The starting design was a 126-residue nanobody (VHH) modelled against the phage head closure protein of Mogibacterium, possibly a single domain of that protein.

Target sequence: MYNEIIKLCKTTLAVDEYGNELETKPTKREVFAQIRSIRMSEFYAAATADMSPSCVAVLADYRDYEDEEVVFWNDEKYRVLRTYRKGKQLELTLSKKLKDVKK

Starting binder sequence: QVQLQESGGGLVQAGGSLRLSCAASERRVIFEAMGWFRQGPGKEREFAAAISYDGGSTYYADSVKGRFTISRDNDKNTVYLQMNSLKPDDTAVYYCAADLFFNKSYYYDPDEYDYWGQGTQVTVSS

The two are predicted to dock like this:
Amino acid sequence: MYNEIIKLCKTTLAVDEYGNELETKPTKREVFAQIRSIRMSEFYAAATADMSPSCVAVLADYRDYEDEEVVFWNDEKYRVLRTYRKGKQLELTLSKKLKDVKK
Amino acid sequence: QVQLQESGGGLVQAGGSLRLSCAASERRVIFEAMGWFRQGPGKEREFAAAISYDGGSTYYADSVKGRFTISRDNDKNTVYLQMNSLKPDDTAVYYCAADLFFNKSYYYDPDEYDYWGQGTQVTVSS
Repeated sequence: MYNEIIKLCKTTLAVDEYGNELETKPTKREVFAQIRSIRMSEFYAAATADMSPSCVAVLADYRDYEDEEVVFWNDEKYRVLRTYRKGKQLELTLSKKLKDVKK
Repeated sequence: QVQLQESGGGLVQAGGSLRLSCAASERRVIFEAMGWFRQGPGKEREFAAAISYDGGSTYYADSVKGRFTISRDNDKNTVYLQMNSLKPDDTAVYYCAADLFFNKSYYYDPDEYDYWGQGTQVTVSS
């Protein structure tokens, strides 16, 4: 069930009324997702030296994803480590820099 | 691709002042926040100050409030830290940090900042 709200974050190019490029600015879009725990196979497929996978956000429609690199869920910031299309769905493997671990 | 470059560190006597600068290599990339962290000898990296893009929100660690002032020049994509009334306890490597998608609830958390400089040493002598 896709009852969680996440924000997909990317940068976009701003232009003025004459079409001149101004700056690259952050934008955020809300979408519905299912949040589930990471599986061990997904953990090993996605882990990096600086980040560990924390959870997976499942989008019902892969076309709702526009290559965003950052996701907010429950007022927490996550990075997208990996995507995996499963039929119509898209799975986003999300990670934090271990901030939830006391360190 | 965006790099942060600090400058302005050095040796100063207690009670003195220094001004740190940090410029982003790309002038047209908007960071929702820019700020400073510091790491003293044998200590964890700790928050010092941060400022929002529009300059309307500034954040300071309690240990530096009233002595440090953060400011930002958006045309140069540069953040500054004016450090006054310096104490030996302010001795640290000061790191510039920046964040595209700022989570203001966690302004003090280094994990919220994706871009970092290499650090500049500030040494405050008695």

Residues are numbered sequentially along each chain, without an antibody numbering scheme. The binder sat on the target through two loops. In CDR1, R28 and I30 made backbone hydrogen bonds with target T24, while R28 and E32 formed salt bridges with target E21 and K28, respectively. In CDR3, F101 lay on a largely nonpolar patch of the target's strands, and polar side chains met target D75, E76, K77 and R79.

All structures and binding effects described here were computed and would have to be confirmed by experiment. Each round made replacements in the binder and compared the variant with the reference, the best design up to that point.

## Round 1

F101I and N103T were introduced together in CDR3. F101 had rested against target C9, K10, T11, P26, V70 and F72, with a backbone hydrogen bond to target K77. N103 had touched target F72 and hydrogen-bonded to the backbone of target D75.

The pair pushed predicted binding sharply downward and was discarded. The variant could not be placed reliably on the target. Isoleucine may cover the patch less well than a flat aromatic ring, although the two replacements could not be separated.

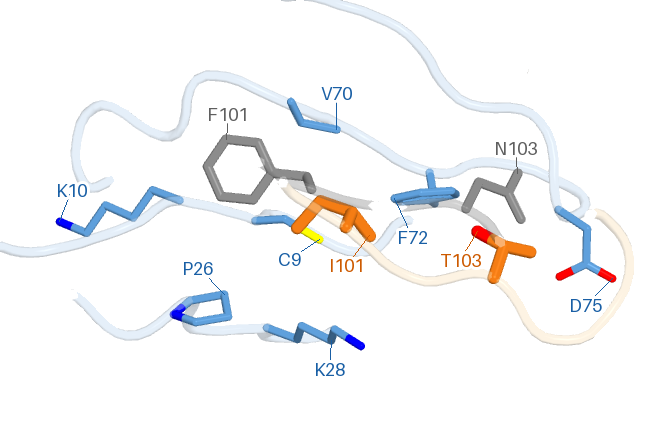
F101I and N103T near target C9, P26, V70, F72 and D75, with old side chains in gray, new ones in orange and target residues in blue. The close-ups each come from a single predicted structure, whose polar contacts are dashed; the description keeps to bonds found in a majority of the models.

## Round 2

E32D in CDR1 was paired with E112Q in CDR3. E32 had lain against target P26 and formed a salt bridge with target K28. E112 had made a backbone hydrogen bond to target K77, with its charge close to the like charge of target E76.

In this variant, the binder's modelled hold was weaker, and the reference stood. The binding arrangement was uncertain. Any relief of repulsion from target E76 was apparently outweighed, perhaps by the shorter reach at position 32 or the loss of an acid near target lysines.

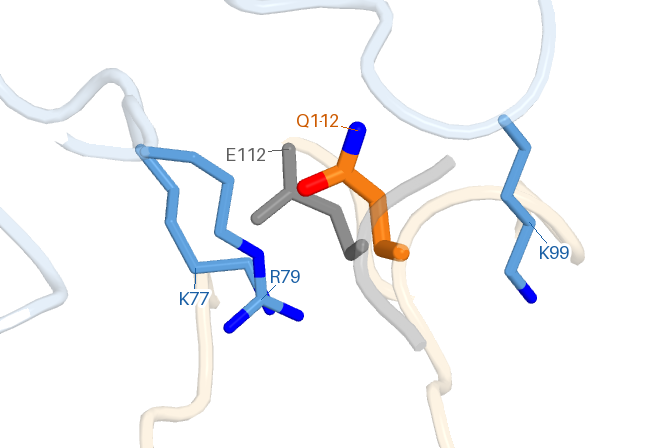
E112Q with target K77, R79 and K99.

## Round 3

I30Y changed a CDR1 residue that had nestled against target E23, K25 and P26 and shared a backbone hydrogen bond with target T24.

For this binder, I30Y was predicted to hinder binding and was dropped. Tyrosine only grazed target E23, T24 and P26, and the backbone bond was gone. The rigid ring probably fitted poorly where the loop needed to lie close to the target strand.

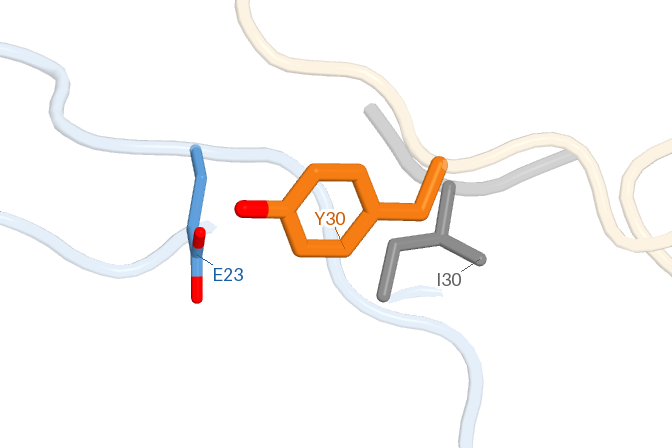
I30Y beside target E23, with the earlier binder superposed on the variant's pose.

## Round 4

R28K and I30Y in CDR1 were combined with N103L in CDR3. R28 had formed a salt bridge with target E21, touched target E23 and, like I30, bonded to the backbone of target T24. N103 had contacted target F72 and D75.

The combination lowered predicted binding and was not kept. No dependable pose emerged. I30Y had been unfavorable alone and might have accounted for the decline, leaving the other replacements unresolved.

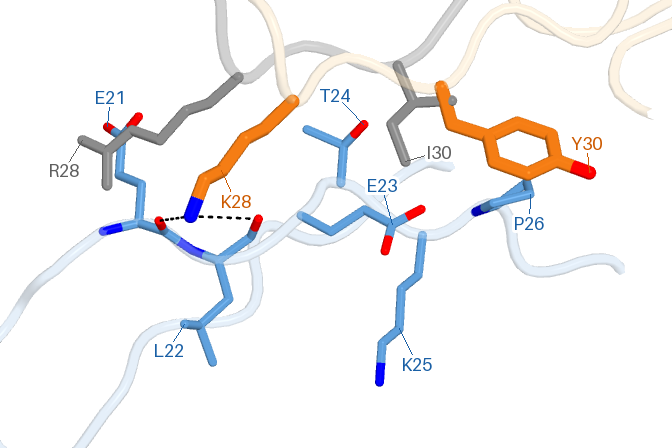
R28K and I30Y alongside target residues E21 to P26.

## Round 5

V29I added a methylene group to a CDR1 residue that had only brushed target T24.

In the V29I variant, the computed hold on the target was stronger, and it became the reference. Isoleucine touched target T24 just as lightly, so the contacts did not explain the gain.

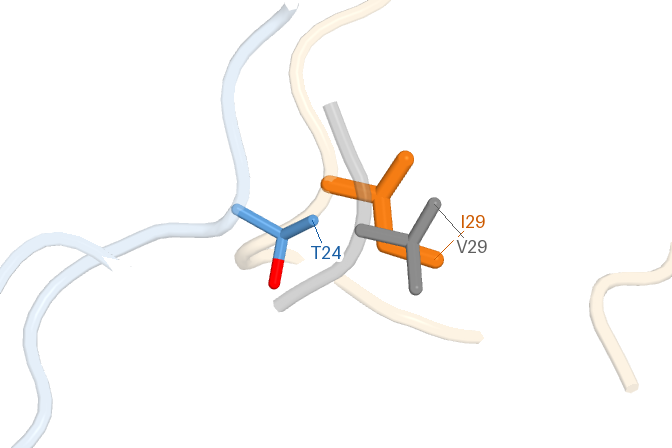
V29I next to target T24.

## Round 6

E32W and F101Q replaced the CDR1 acid paired with target K28 and the CDR3 ring lying on target C9, K10, P26, V70 and F72.

The pair was predicted to hinder binding severely and was set aside. The complex could not be modelled with confidence. Tryptophan cannot form a salt bridge, and glutamine would bring a polar amide to a largely nonpolar surface, so either could have been responsible.

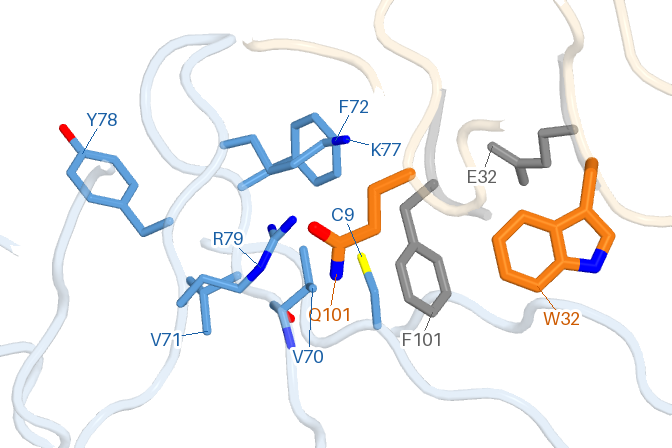
F101Q and E32W, with the variant superposed on the earlier pose, near target C9, V70, F72 and K77.

## Round 7

F101K and D111E were made in CDR3. F101 had covered the patch around target V70 and F72, and D111 had leaned against target K99.

Together they drove predicted binding far downward, leaving the reference in place. No reliable placement was found. A positive charge on the nonpolar patch, close to target K10 and K77, seemed a likelier cause than the modest lengthening of an acid.

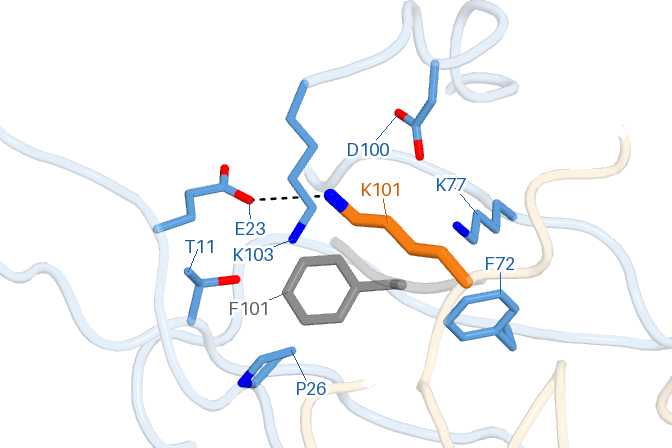
F101K with target T11, E23, P26, F72 and K77.

## Round 8

D114H replaced a CDR3 aspartate that had formed a salt bridge with target R79.

In the D114H variant, the predicted hold was weaker, and it was not retained. Histidine found no lasting partner, and the binder shifted. Binder N103, S105 and Y106 gained contacts with target K77, E76 and K97, respectively, while binder R28, I30 and L100 lost packing against target E23, P26 and T11. The cost may have come from this repositioning as much as from the missing salt bridge.

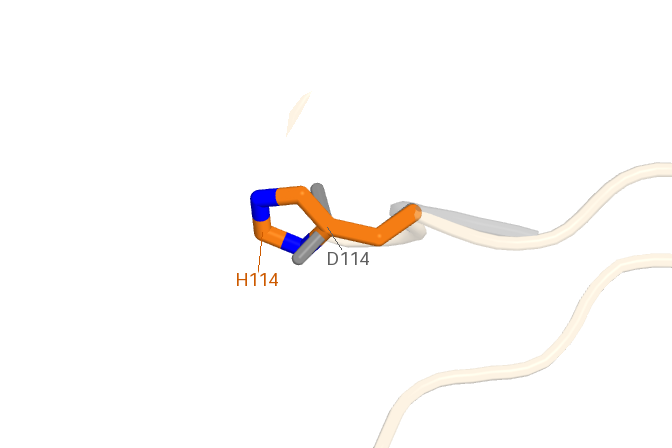
D114H, with the earlier binder superposed on the variant's pose and no target residue near enough to be drawn.

## Round 9

E32D in CDR1 accompanied F101N and F102L in CDR3. E32 had paired with target K28, F101 had occupied the nonpolar patch, and F102 had only skimmed target K28 and F72.

These replacements were computed to hinder binding greatly and were discarded. The pose was again uncertain. The result matched every earlier variant lacking a ring at position 101, although none had changed that position alone.

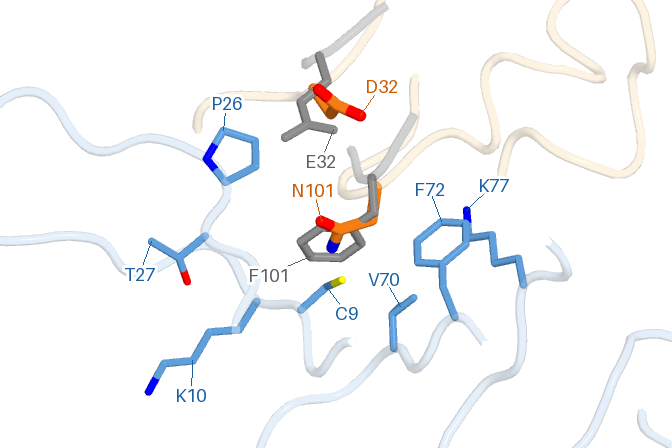
F101N and E32D among target C9, K10, P26, V70, F72 and K77.

## Round 10

Y106N and Y113W were introduced in CDR3. Y106 had touched and hydrogen-bonded to target E76, whereas Y113 had made no consistent contact.

The pair moved predicted binding upward and was carried forward in the new reference. Neither new residue engaged the target persistently, and binder R28 lost its packing against target E23. The contacts offered no explanation, but the tyrosine's bond to target E76 was evidently dispensable.

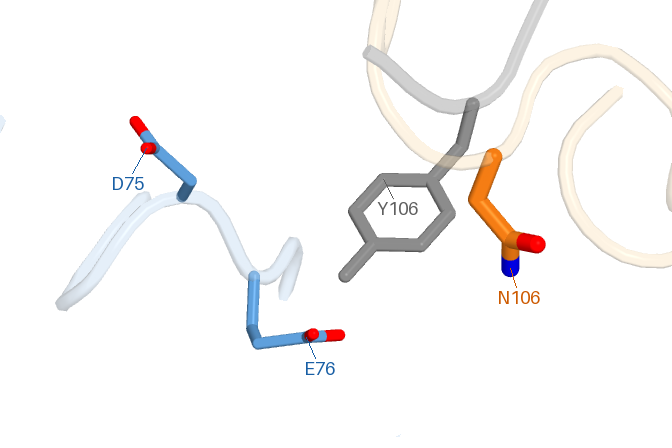
Y106N near target D75 and E76.

## Round 11

E32D in CDR1 was combined with D99K and S105T in CDR3. E32 and D99 had formed salt bridges with target K28 and K77, respectively, and S105 had lightly touched target D75.

In this variant, the modelled hold was much weaker, and the reference was kept. D32 preserved the contacts of E32, and T105 hydrogen-bonded to target D75. However, the new lysine lost touch with the target, and binder F101 and E112 lost their backbone bonds to target K77. Charge reversal opposite that target lysine was the most plausible cause.

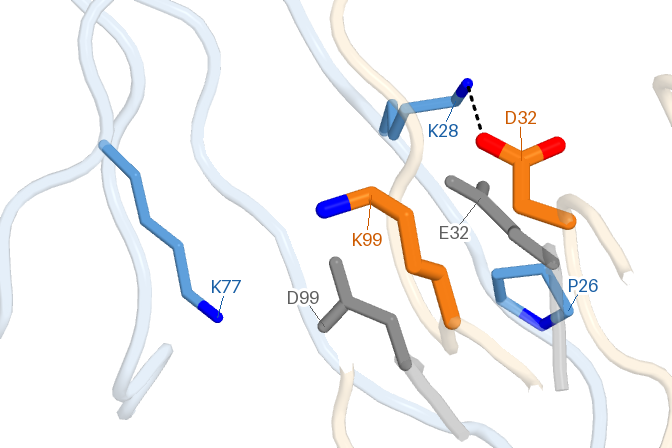
E32D and D99K with target P26, K28 and K77.

## Round 12

F101Y added a hydroxyl to the CDR3 ring that contacted target C9, K10, P26, V70 and F72.

For this binder, F101Y was predicted to be roughly binding-neutral, and phenylalanine was retained. Tyrosine preserved the packing and the backbone bond to target K77, adding hydrogen bonds to target E69 and the backbone of target T11. The shared ring probably supplied what mattered, with the new bonds perhaps only repaying the cost of taking a hydroxyl out of water.

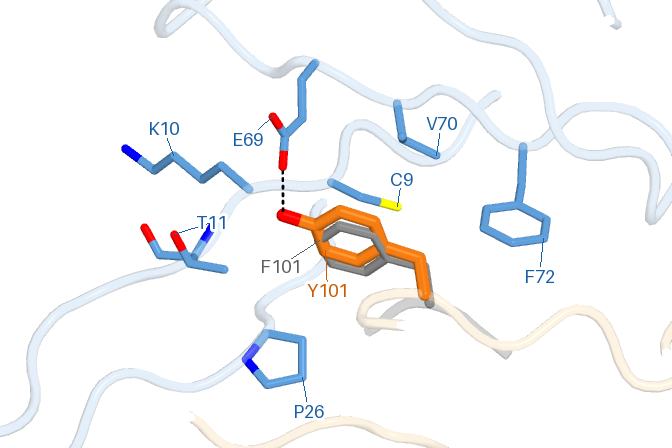
F101Y surrounded by target C9, K10, T11, P26, E69, V70 and F72.

## Round 13

E32L replaced the CDR1 glutamate that touched target P26 and paired with target K28.

E32L sent predicted binding steeply downward and was rejected. The binder no longer had a well-defined position. Leucine offers nonpolar bulk but no charge, so this isolated replacement suggested that the salt bridge was an important anchor.

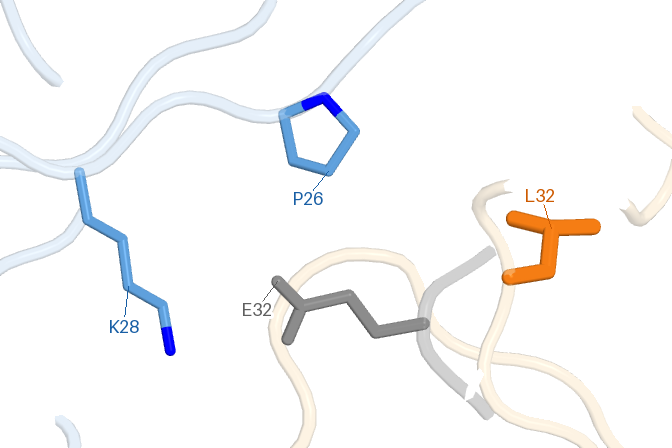
E32L beside target P26 and K28.

## Round 14

I30R in CDR1 was combined with N103D and D111E in CDR3. I30 had lain along target E23, K25 and P26, N103 had touched target F72, and D111 had just reached target K97.

In this variant, the predicted hold was stronger, and all three replacements entered the reference. R30 kept the packing and the backbone bond to target T24 while adding a salt bridge with target E23. Unlike tyrosine, flexible arginine could apparently follow the strand. D103 contacted target F72, E76 and K77 and hydrogen-bonded to the K77 backbone, and E111 rested against target K99. Each could have contributed to the gain.

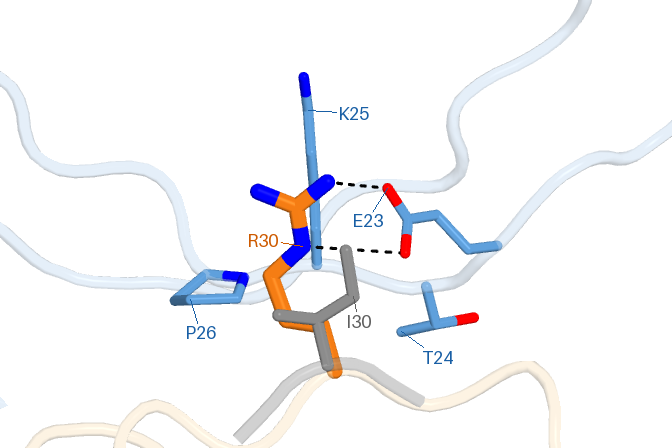
I30R with target E23, T24, K25 and P26.

## Round 15

N106R replaced a CDR3 asparagine that had no persistent contact with the target.

N106R was predicted to help binding, and the variant became the reference. Arginine hydrogen-bonded to the backbone of target K96 and lay against target L98. Binder E111 gained contact with target K97, and both E111 and W113 bonded to target K99, although binder D114 lost its salt bridge with target R79. The long side chain probably helped seat CDR3 against the target's K96–K99 loop.

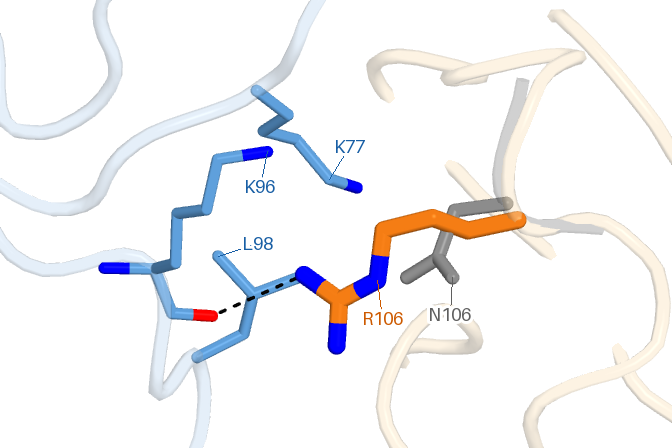
N106R near target K77, K96 and L98.

## Round 16

R106D, E112I and D114T were made in CDR3. R106 had engaged target K96 and L98, E112 had formed a salt bridge and a backbone bond with target K77, and D114 had grazed target K99.

The set pushed computed binding far downward and was dropped. D106 paired with target K96 but sat near the like charge of target E76. I112 made only backbone bonds, to target K77 and R79, and T114 hydrogen-bonded to target R79. Binder E111 lost several contacts with the target loop. Repulsion, the lost salt bridge to target K77 and the loosened loop could all have played a part.

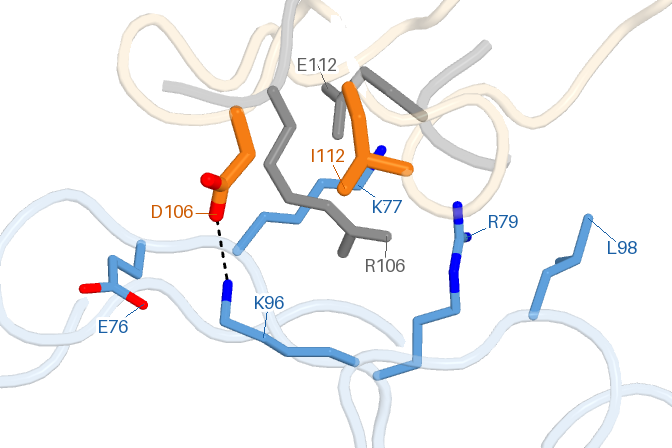
R106D and E112I with target E76, K77, R79, K96 and L98.

## Round 17

D99G removed the CDR3 side chain that formed a salt bridge with target K77.

In the D99G variant, the expected hold was far weaker, and the reference stood. Glycine made no sustained contact, binder D103 parted from target F72, and binder E111 lost contacts with target K97 and K99. Together with the D99K variant, this suggested that the aspartate both anchored target K77 and helped position CDR3.

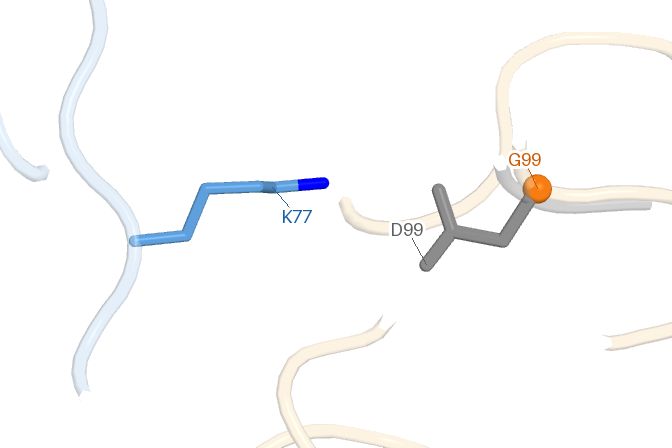
D99G opposite target K77.

## Round 18

R28Y in CDR1 was combined with L100M and R106Y in CDR3. R28 had contacted target E21 through T24, L100 had touched target T11, and R106 had engaged target K96 and L98.

For this binder, the combination was predicted to hinder binding and was not adopted. Y28 kept target E23 and T24 but lost E21 and L22, while M100 added contact with target P26. Y106 only brushed the target, and binder E111 and W113 lost their bonds to target K99. Losing the reach of either arginine could have outweighed the added packing.

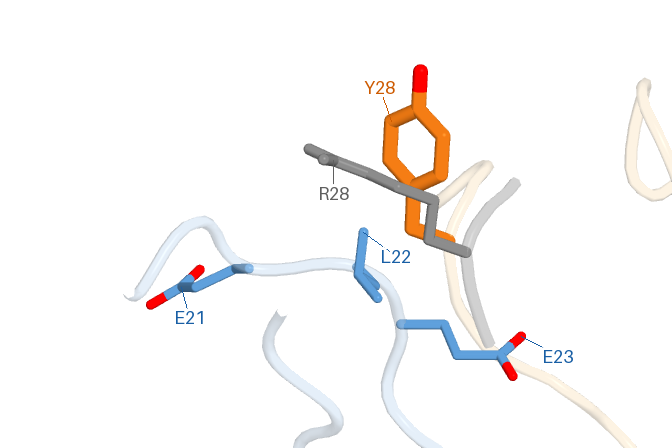
R28Y with target E21, L22 and E23.

## Final design and target preferences

The best design overall came from round 15 and differed from the start by V29I, I30R, N103D, Y106R, D111E and Y113W. Its predicted binding was far better than that of the starting design, and its interface was modelled with confidence.

Final binder sequence: QVQLQESGGGLVQAGGSLRLSCAASERRIRFEAMGWFRQGPGKEREFAAAISYDGGSTYYADSVKGRFTISRDNDKNTVYLQMNSLKPDDTAVYYCAADLFFDKSRYYDPEEWDYWGQGTQVTVSS

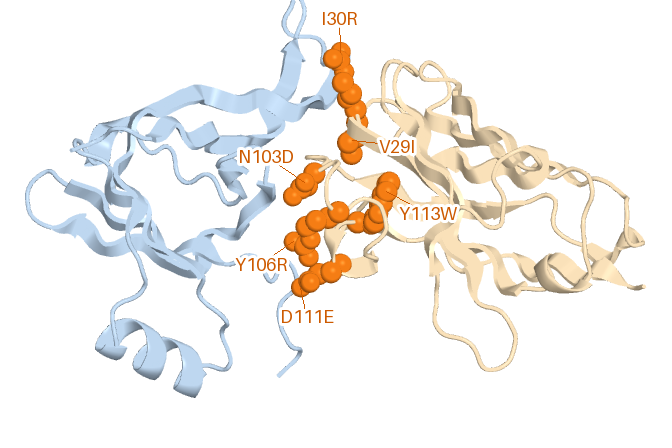
The whole final complex, with the target in pale blue, the binder in pale orange and side chains that differ from the start as orange spheres.

The predictions favored an aromatic ring at binder position 101, phenylalanine or tyrosine, over the target patch around C9, P26, V70 and F72. They also favored acids at binder positions 32 and 99, facing target K28 and K77. Single replacements removing either acid were very costly in the models, and every variant without the ring fared much worse, though always alongside other changes.

Around this core, the predictions favored a CDR1 lying close enough to bond with the backbone of target T24, with isoleucine at binder position 29, and arginine at binder position 106 reaching the target's K96–K99 loop. Binder R28, R30, D103, E111, E112 and W113 also contacted the target in the best design, but their individual contributions were not isolated. The replacements to avoid, on these predictions, were tyrosine at binder position 30, histidine at 114, nonaromatic residues at 101, and any that removed or reversed the charge at 32 or 99.